# Reshaping a nanobody against a bacterial DUF433 protein

The starting design is a nanobody that sits against a bacterial DUF433 domain-containing protein, holding it with the CDR2 and CDR3 loops.

Target sequence: MNMNPIIKHISVNPNVCFGKPCIHGTRIWVSLILDFLANGTTIQEILEEYPQLSMEDIYAVFAYGAEMSRQRYVELPFEVVA

Starting nanobody: QVQLVESGGGLVQAGGSLRLSCAASERISSFGIMGWFRQAPGKEREFVAAILRLGGRTDYADSVKGRFTISRDNNKNTISLQMNSLKPEDTAVYYCAAGRVPYGDYSPEEYDHWGQGTQVTVSS

Here is the predicted structure of the unmutated complex.
């Protein structure tokens, strides 16, 4: 069973993100966004700092965290680097 | 043109302490990430510490956690690296670096501006 929001917004690419989950189309690590949120940075502050990100990207980060906390396999698409 | 100037390097015996400082030619609040890298002879430049604009978050390489502390002083427009319990393997040229926003990997590509470096030598 695949999580459609995660597939659309989170990807891996060894050449872009060192094989770590990133926001699709960017070099921004999912873990960085989670770290900001865990330390009290608001979603609004993140979106102002990273204008290329959308609310849908943030929701995908939350969905990814939820699936990982369930210890489920999450298949992420590879992003082609231009 | 942004300039970063490191100071505070030198020779110190193992177990000792040094404090590095980095002065910037523009307001450091304009950078989403600032930090320190180091490069020992024959090795690749490696991440040491970073301080982020958002939330004041700091992060450290595992090899220096608990011994090094990065800090920011907006009034002096500097960042600093307090290095305690120094070991000979900390011997390197230390570089100050600054970038617009972090990506999370702390690779050199996150940083747009670099200082010229200051030598730290730790003798046994």
């Amino acid at each position: 069973m695949n999580m459609n929001p995660i597939i659309k917004h989170i990807s891996v690419n060894p050449n872009v993100c060192f094989g770590k989950p990133c926001i699709h189309g960017t070099r921004i690590w999912v873990s960085l966004i989670l770290d900001f949120l865990a330390n009290g940075t608001t979603i609004q502050e993140i979106l102002e700092e990273y204008p290329q990100l959308s609310m849908e990207d943030i929701y995908a980060v939350f969905a990814y965290g939820a699936e990982m906390s369930r210890q489920r396999y999450v298949e992420l698409p590879f992003e082609v680097v231009a | 043109q942004v300039q970063l100037v490191e100071s505070g390097g030198g020779l110190v015996q193992a177990g000792g302490s040094l404090r590095l400082s980095c002065a910037a030619s523009e307001r450091i609040s304009s950078f989403g990430i600032m930090g320190w890298f180091r490069q020992a002879p024959g090795k690749e430049r490696e991440f040491v510490a970073a301080i982020l604009r958002l939330g004041g978050r700091t992060d450290y390489a595992d090899s220096v956690k608990g011994r090094f502390t990065i800090s920011r002083d907006n009034n002096k427009n500097t960042i600093s690296l307090q290095m305690n319990s120094l070991k000979p393997e900390d011997t390197a040229v230390y570089y100050c670096a600054a970038g617009r926003v972090p990506y999370g990997d702390y690779s050199p590509e996150e940083y747009d501006h670099w200082g010229q470096g200051t030598q730290v030598t730790v003798s046994s």

Numbering runs sequentially along each chain rather than following an antibody scheme. All structures and binding effects here are model predictions, and experiments might show something different.

CDR2 lies over a largely helical patch of the target that includes Phe36, Thr41 and Glu49. The binder's Arg53 and Arg57 form salt bridges there, with target Glu49 and Asp35 respectively. CDR3 stretches from the target's Tyr50 and Leu32 to its loop residues Phe18, Arg27, Ile28 and Trp29. Each mutant is built on and compared with the baseline, the best design up to that point.

## Pro102→Tyr

Pro102, in CDR3, rests against the target's Leu32 and makes a backbone hydrogen bond to its Tyr50. With tyrosine here, the mutant comes out ahead in the prediction and becomes the baseline.

Tyr102 keeps those contacts and also reaches target Phe36, so the larger ring probably covers more hydrophobic surface. The binder adjusts elsewhere too. Its Glu110 gains a salt bridge with target Arg27, its Arg57 leaves target Asp35, and its Tyr103 loses a backbone hydrogen bond to target Trp29.

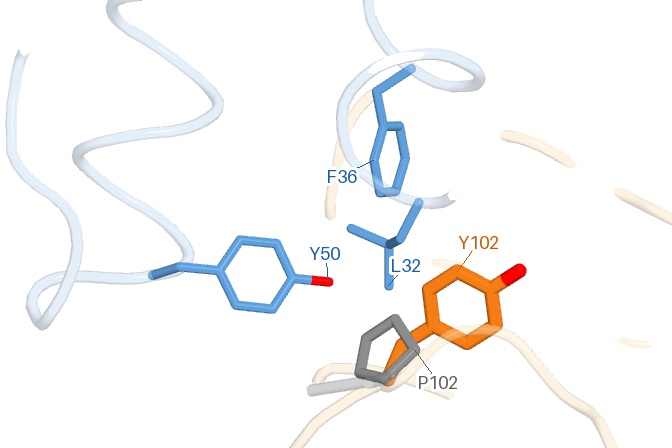
Pro102→Tyr, with the old side chain in gray, the new one in orange, and the target's Leu32, Phe36 and Tyr50 in blue. These views use one predicted model apiece and draw its polar contacts as dashes; the text goes by what most predictions agree on, which may be fewer bonds.

## Arg53→His

In CDR2, Arg53 forms a salt bridge with the target's Glu49. Histidine ranks far worse, and the model cannot place the nanobody with confidence. Being shorter and mostly uncharged at neutral pH, histidine is probably a poor partner for that glutamate.

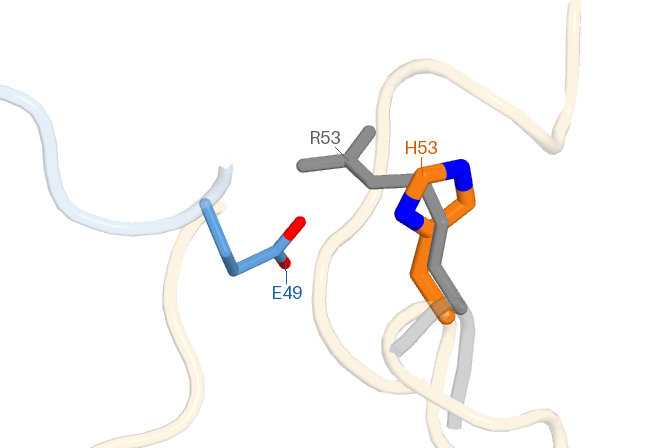
Arg53→His beside the target's Glu49.

## Leu54→Trp + Tyr102→Gln

In the baseline, CDR2's Leu54 nestles among target residues Phe36, Thr41, Glu45, Ile46 and Glu49, while CDR3's Tyr102 meets the target's Leu32, Phe36 and Tyr50. Together, the changes are predicted to impair binding severely, leaving no reliable pose. Tryptophan may crowd its site and glutamine gives up an aromatic surface, but their effects cannot be separated.

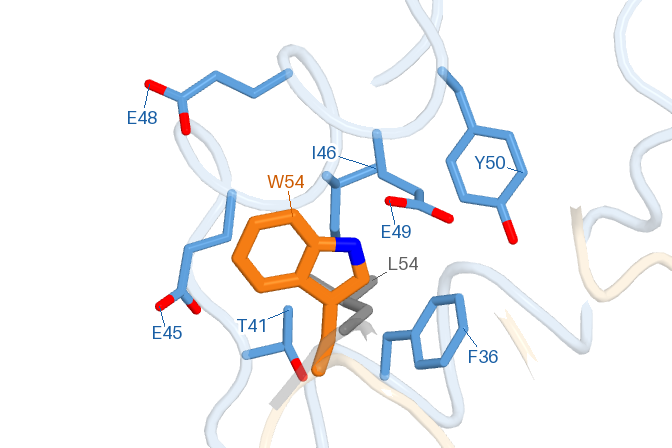
Leu54→Trp with the target's Phe36, Thr41, Glu45, Ile46, Glu48, Glu49 and Tyr50.

## Tyr102→Arg

Here Tyr102 alone changes, giving up the ring that lies against target Leu32 and Phe36. The mutant is expected to be a much weaker binder, and its placement is uncertain. A charged, flexible side chain likely suits these hydrophobic neighbors poorly.

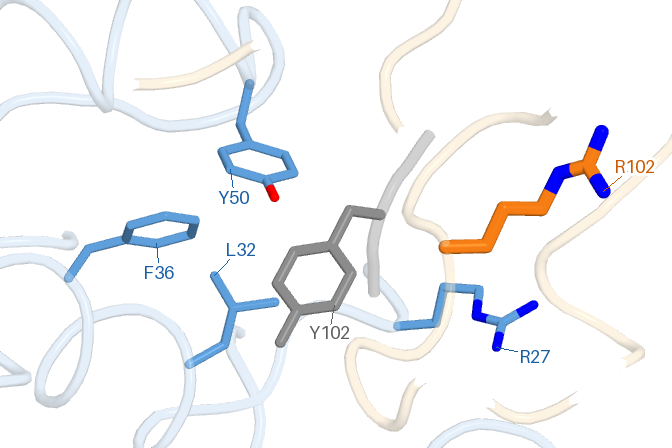
Tyr102→Arg, laid onto the baseline's pose, with target Arg27, Leu32, Phe36 and Tyr50.

## Gly104→Tyr

Gly104, in CDR3, only grazes the target's Trp29 and Leu32. The tyrosine mutant is inferior by the score, so the glycine stays.

Tyr104 does find partners on the target: it hydrogen-bonds to the backbone of Val16 and touches Cys17, Phe18, Arg27 and Trp29. Meanwhile, the binder's Tyr102 loses contact with target Phe36. Accommodating the ring may shift the loop, costing more than the new contacts return.

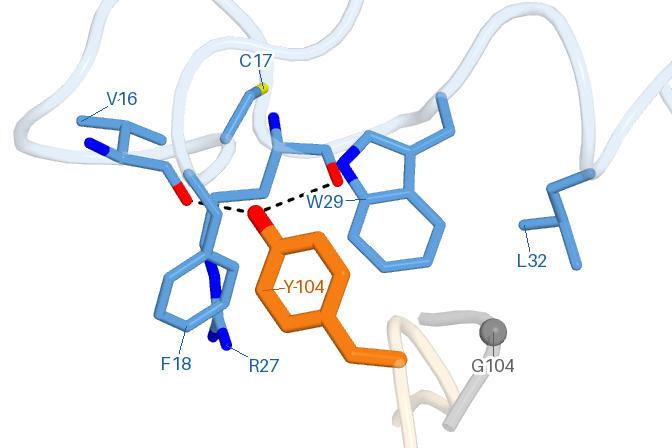
Gly104→Tyr with the target's Val16, Cys17, Phe18, Arg27, Trp29 and Leu32.

## Val101→Ile

Val101 of CDR3 leans on the target's Tyr50. Isoleucine ranks about the same, and the baseline keeps valine. Ile101 touches the same tyrosine and nothing new, which suggests that its extra carbon has little to do.

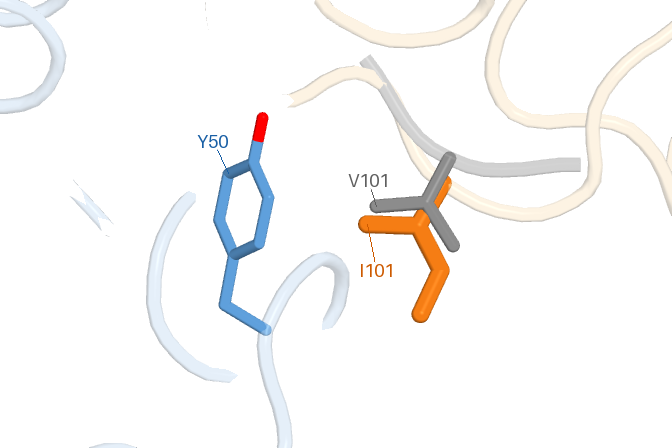
Val101→Ile next to target Tyr50.

## Arg53→Glu + Arg57→Lys

Both changes fall in CDR2, where Arg53 pairs with target Glu49 and Arg57 now lies against target Phe36. The mutant comes out far behind in the prediction, with no dependable binding geometry. Putting a negative charge opposite Glu49 is a plausible cause, although the lysine could contribute as well.

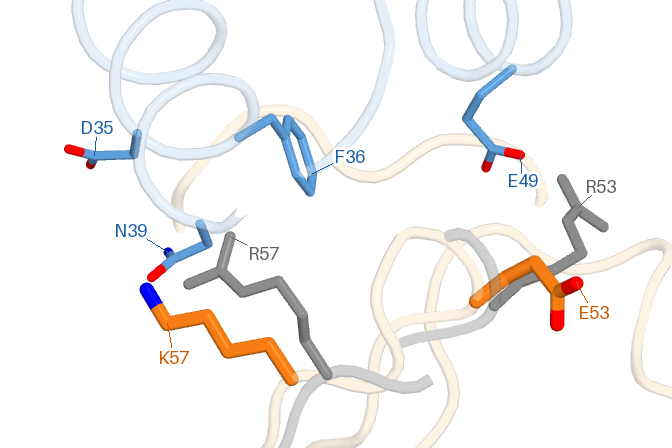
Arg53→Glu + Arg57→Lys with the target's Asp35, Phe36, Asn39 and Glu49.

## Arg53→Gly

This change removes the side chain that bridges to the target's Glu49. Predicted binding suffers heavily, and the model settles on no clear pose. Glycine brings neither bulk nor repulsion, so the result points to the loss of arginine itself, though a looser loop may add to it.

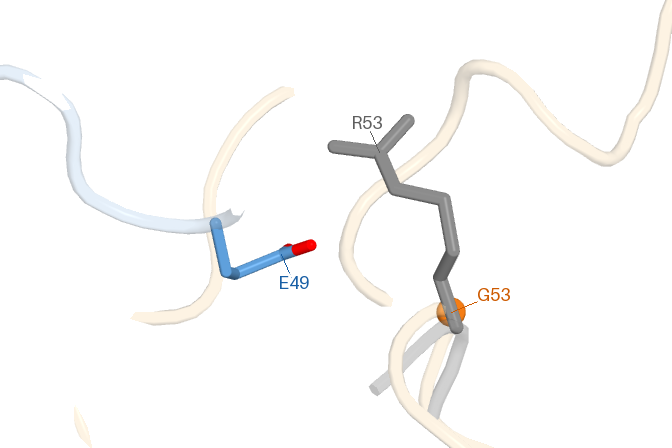
Arg53→Gly, overlaid on the baseline's pose, with target Glu49.

## Leu54→Phe

The binder's Leu54 occupies the hollow lined by target Phe36, Thr41, Glu45, Ile46 and Glu49. Phenylalanine ranks much worse and yields no trustworthy complex. Both residues are hydrophobic, so shape is the likely issue: a broad, flat ring may not fit where a compact, branched chain does.

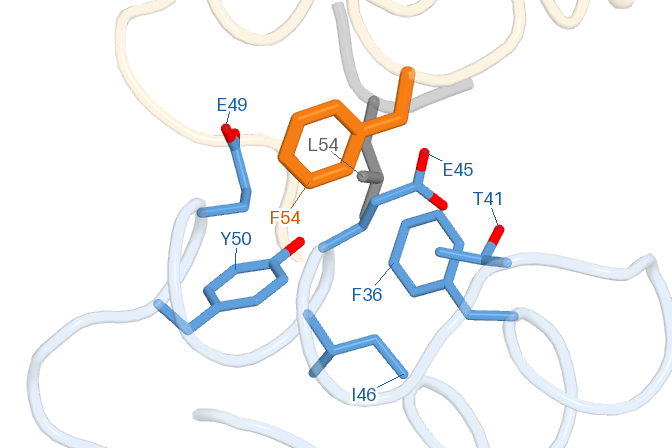
Leu54→Phe among the target's Phe36, Thr41, Glu45, Ile46, Glu49 and Tyr50.

## Leu54→His + Glu110→Asn

This mutant replaces Leu54, in its hollow beside target Phe36 and Ile46, along with CDR3's Glu110, the partner of target Arg27. It is far inferior by the score, and its docking is unresolved. A polar ring in the hollow or the loss of the charge pair could be responsible, or both.

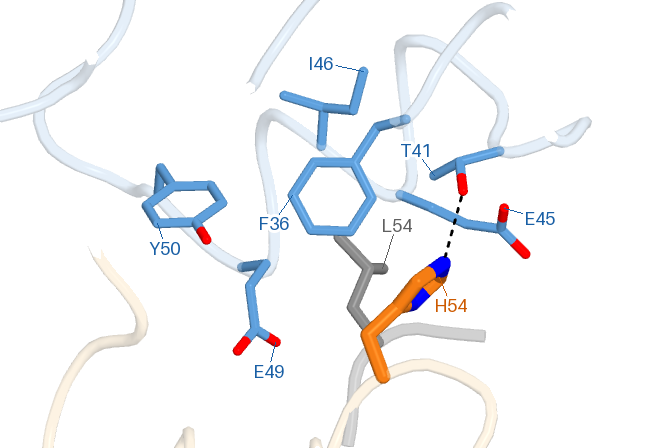
Leu54→His with target Phe36, Thr41, Glu45, Ile46, Glu49 and Tyr50.

## Arg53→Thr + Leu54→Thr

These CDR2 neighbors supply the salt bridge to target Glu49 and the packing around target Phe36 and Ile46. With threonine at both, the nanobody is expected to bind much more weakly, and no convincing pose emerges. Losing Arg53 was costly on its own, so this says little about threonine at position 54.

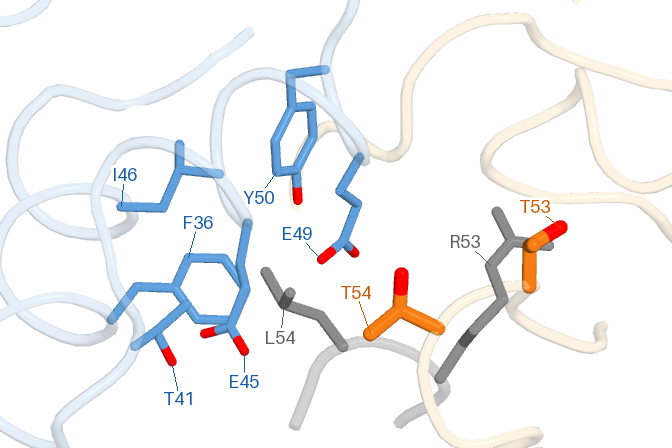
Arg53→Thr + Leu54→Thr near the target's Phe36, Thr41, Glu45, Ile46, Glu49 and Tyr50.

## Tyr103→Leu

Tyr103, in CDR3, lies along the target's Arg27 and Ile28. Leucine falls well behind in the prediction, and the model is unsure where the nanobody belongs. An aromatic face can sit favorably against an arginine, and leucine probably cannot reproduce that fit.

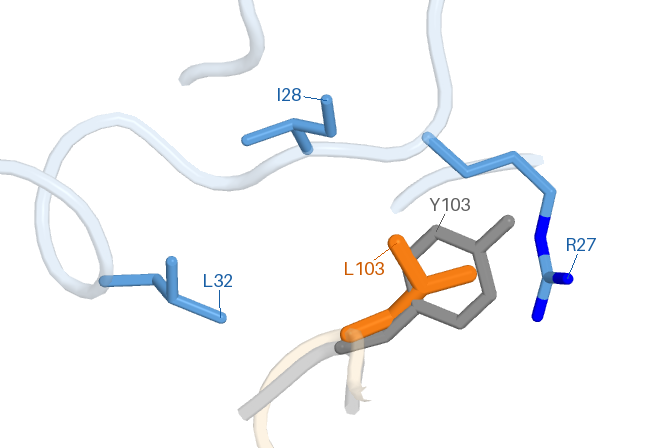
Tyr103→Leu with target Arg27, Ile28 and Leu32.

## Leu52→Phe + Glu110→Lys

Leu52 of CDR2 touches target Phe36, and Glu110 of CDR3 forms the salt bridge with target Arg27. The pair of changes is predicted to impair binding greatly, with no credible arrangement of the complex. Lysine may repel Arg27 and phenylalanine may crowd Phe36, but neither is tested alone.

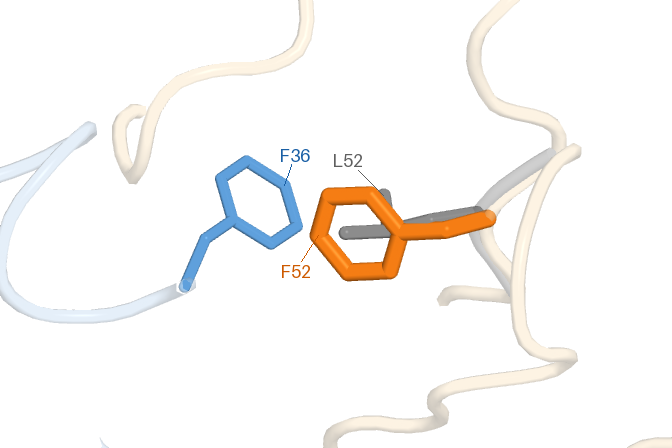
Leu52→Phe, laid onto the baseline's pose, beside target Phe36.

## Gly32→Thr

The binder's Gly32, in CDR1, makes only a glancing contact with target Glu49. Threonine ranks far worse, and the pose becomes uncertain. So faint a contact does not explain the result. The loop may need glycine's backbone freedom or its small size.

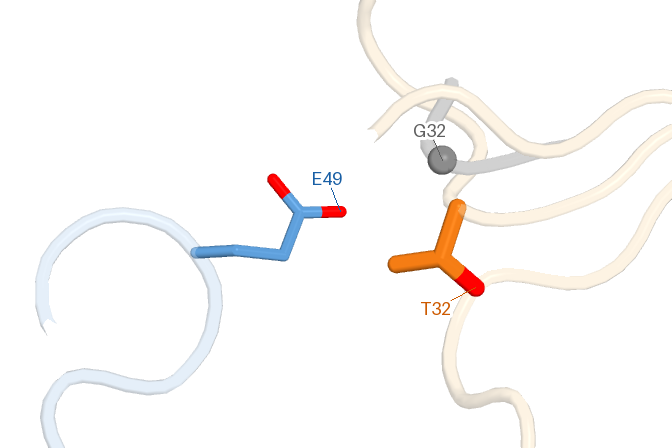
Gly32→Thr near the target's Glu49.

## Leu54→Ile

This change moves the branch point of the CDR2 side chain that sits among target Phe36, Thr41, Glu45, Ile46 and Glu49. The mutant is superior by the score and takes over as the baseline.

Ile54 touches the same residues as leucine. The visible difference is at the binder's Arg57, which gains hydrogen bonds to target Thr41 and the backbone of target Asn39. Isoleucine may seat CDR2 a little differently while preserving the compact hydrophobic fit that the ring-bearing replacements likely disturb.

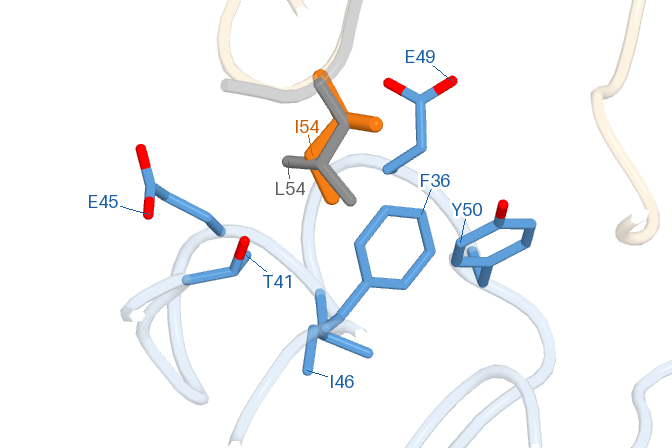
Leu54→Ile with the target's Phe36, Thr41, Glu45, Ile46, Glu49 and Tyr50.

## Arg57→Tyr + Asp105→Met

CDR2's Arg57 now rests against target Phe36 and Asn39, with hydrogen bonds to the Asn39 backbone and Thr41. CDR3's Asp105, paired with target Arg27 in the starting design, by now just brushes target Trp29. Changing both is predicted to improve binding, and the two changes are carried forward.

Tyr57 preserves the arginine's packing and hydrogen bonds, so those evidently need no positive charge. Met105 settles against target Phe18 and Trp29, aromatic residues that should suit its flexible, nonpolar chain. Either change, or both, may account for the gain.

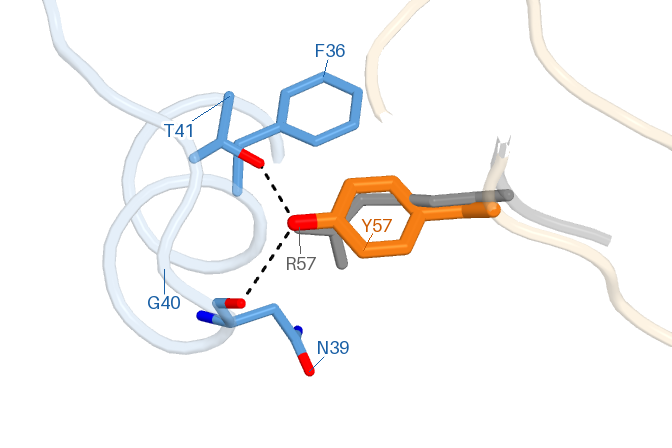
Arg57→Tyr with target Phe36, Asn39, Gly40 and Thr41.

## Gly104→Met

In the updated baseline, Gly104 still only skims the target's Trp29 and Leu32. Methionine makes for a much weaker expected binder that the model cannot position reliably. Even a flexible side chain may be too large here, or CDR3 may depend on a backbone turn that favors glycine.

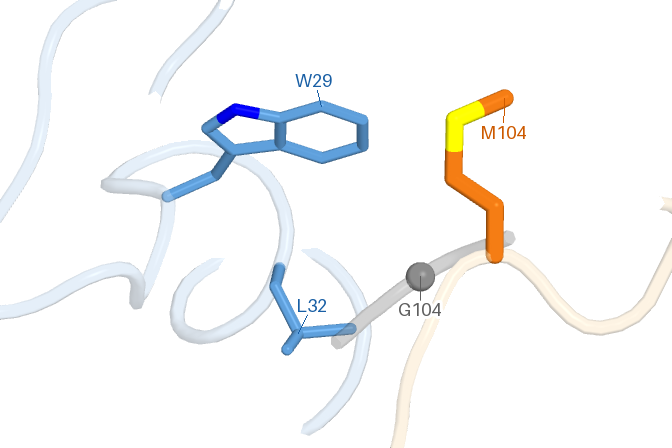
Gly104→Met, overlaid on the baseline's pose, with target Trp29 and Leu32.

## Gly104→Tyr with Ile54, Tyr57 and Met105 in place

Tyrosine again replaces the glycine that lightly touches target Trp29 and Leu32, this time with Met105 next to it. The mutant ranks far worse, a larger drop than before, and has no well-defined pose. The ring might now compete with the binder's Met105 for target Phe18 and Trp29, on top of any strain from losing glycine.

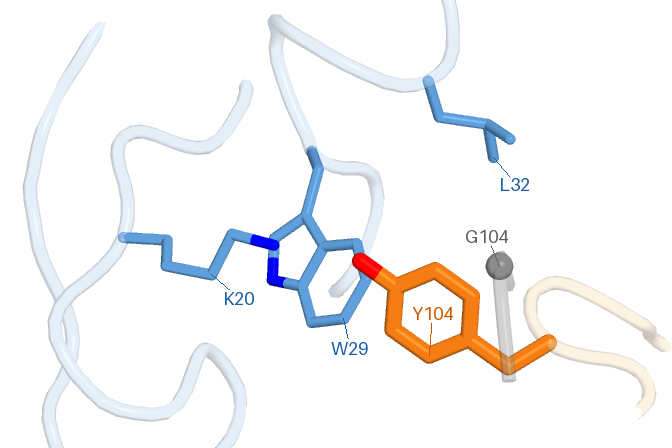
Gly104→Tyr, laid onto the baseline's pose, with the target's Lys20, Trp29 and Leu32.

## What this target wants from a binder

The best design carries Leu54→Ile + Arg57→Tyr + Pro102→Tyr + Asp105→Met. It ranks far better than the starting nanobody, and its predicted interface is moderately confident.

Final nanobody: QVQLVESGGGLVQAGGSLRLSCAASERISSFGIMGWFRQAPGKEREFVAAILRIGGYTDYADSVKGRFTISRDNNKNTISLQMNSLKPEDTAVYYCAAGRVYYGMYSPEEYDHWGQGTQVTVSS

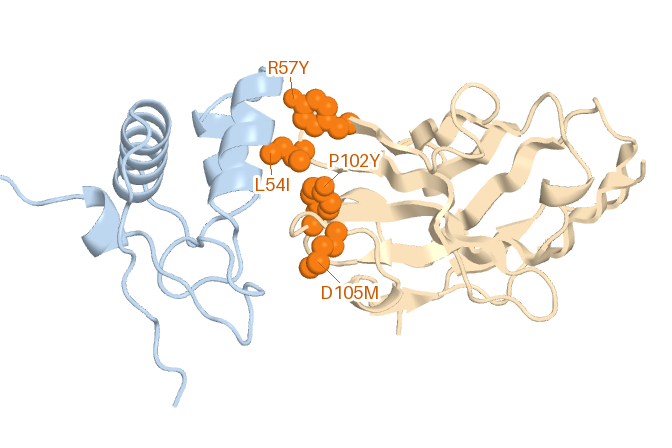
The final complex, with the target in pale blue, the nanobody in pale orange and the changed side chains as orange spheres.

The predictions favor a binder that surrounds the target's Phe36, here with Leu52, Ile54, Tyr57 and Tyr102. Binder position 54 does best with a compact aliphatic residue, and position 102 with a tyrosine spanning target Leu32 and Phe36. Position 57 can use arginine or tyrosine to hydrogen-bond with target Asn39 and Thr41.

Along CDR3, the predictions favor valine or isoleucine at 101 against target Tyr50, and tyrosine at 103 against target Arg27 and Ile28. Methionine at 105 fits the target's Phe18 and Trp29, though its benefit is seen only together with Tyr57.

Charge pairs complete the interface. The binder's Arg53, opposite target Glu49, has the clearest support. Its Glu110, opposite target Arg27, also looks worth keeping, but was only ever changed alongside another residue.

The predictions disfavor removing Arg53, putting a ring at 54, placing a charge at 102, trading Tyr103 for leucine, or replacing the binder's glycines at 32 and 104. Those glycines hardly touch the target, yet every replacement tried ranks worse, so a nearly empty position is not necessarily room to grow.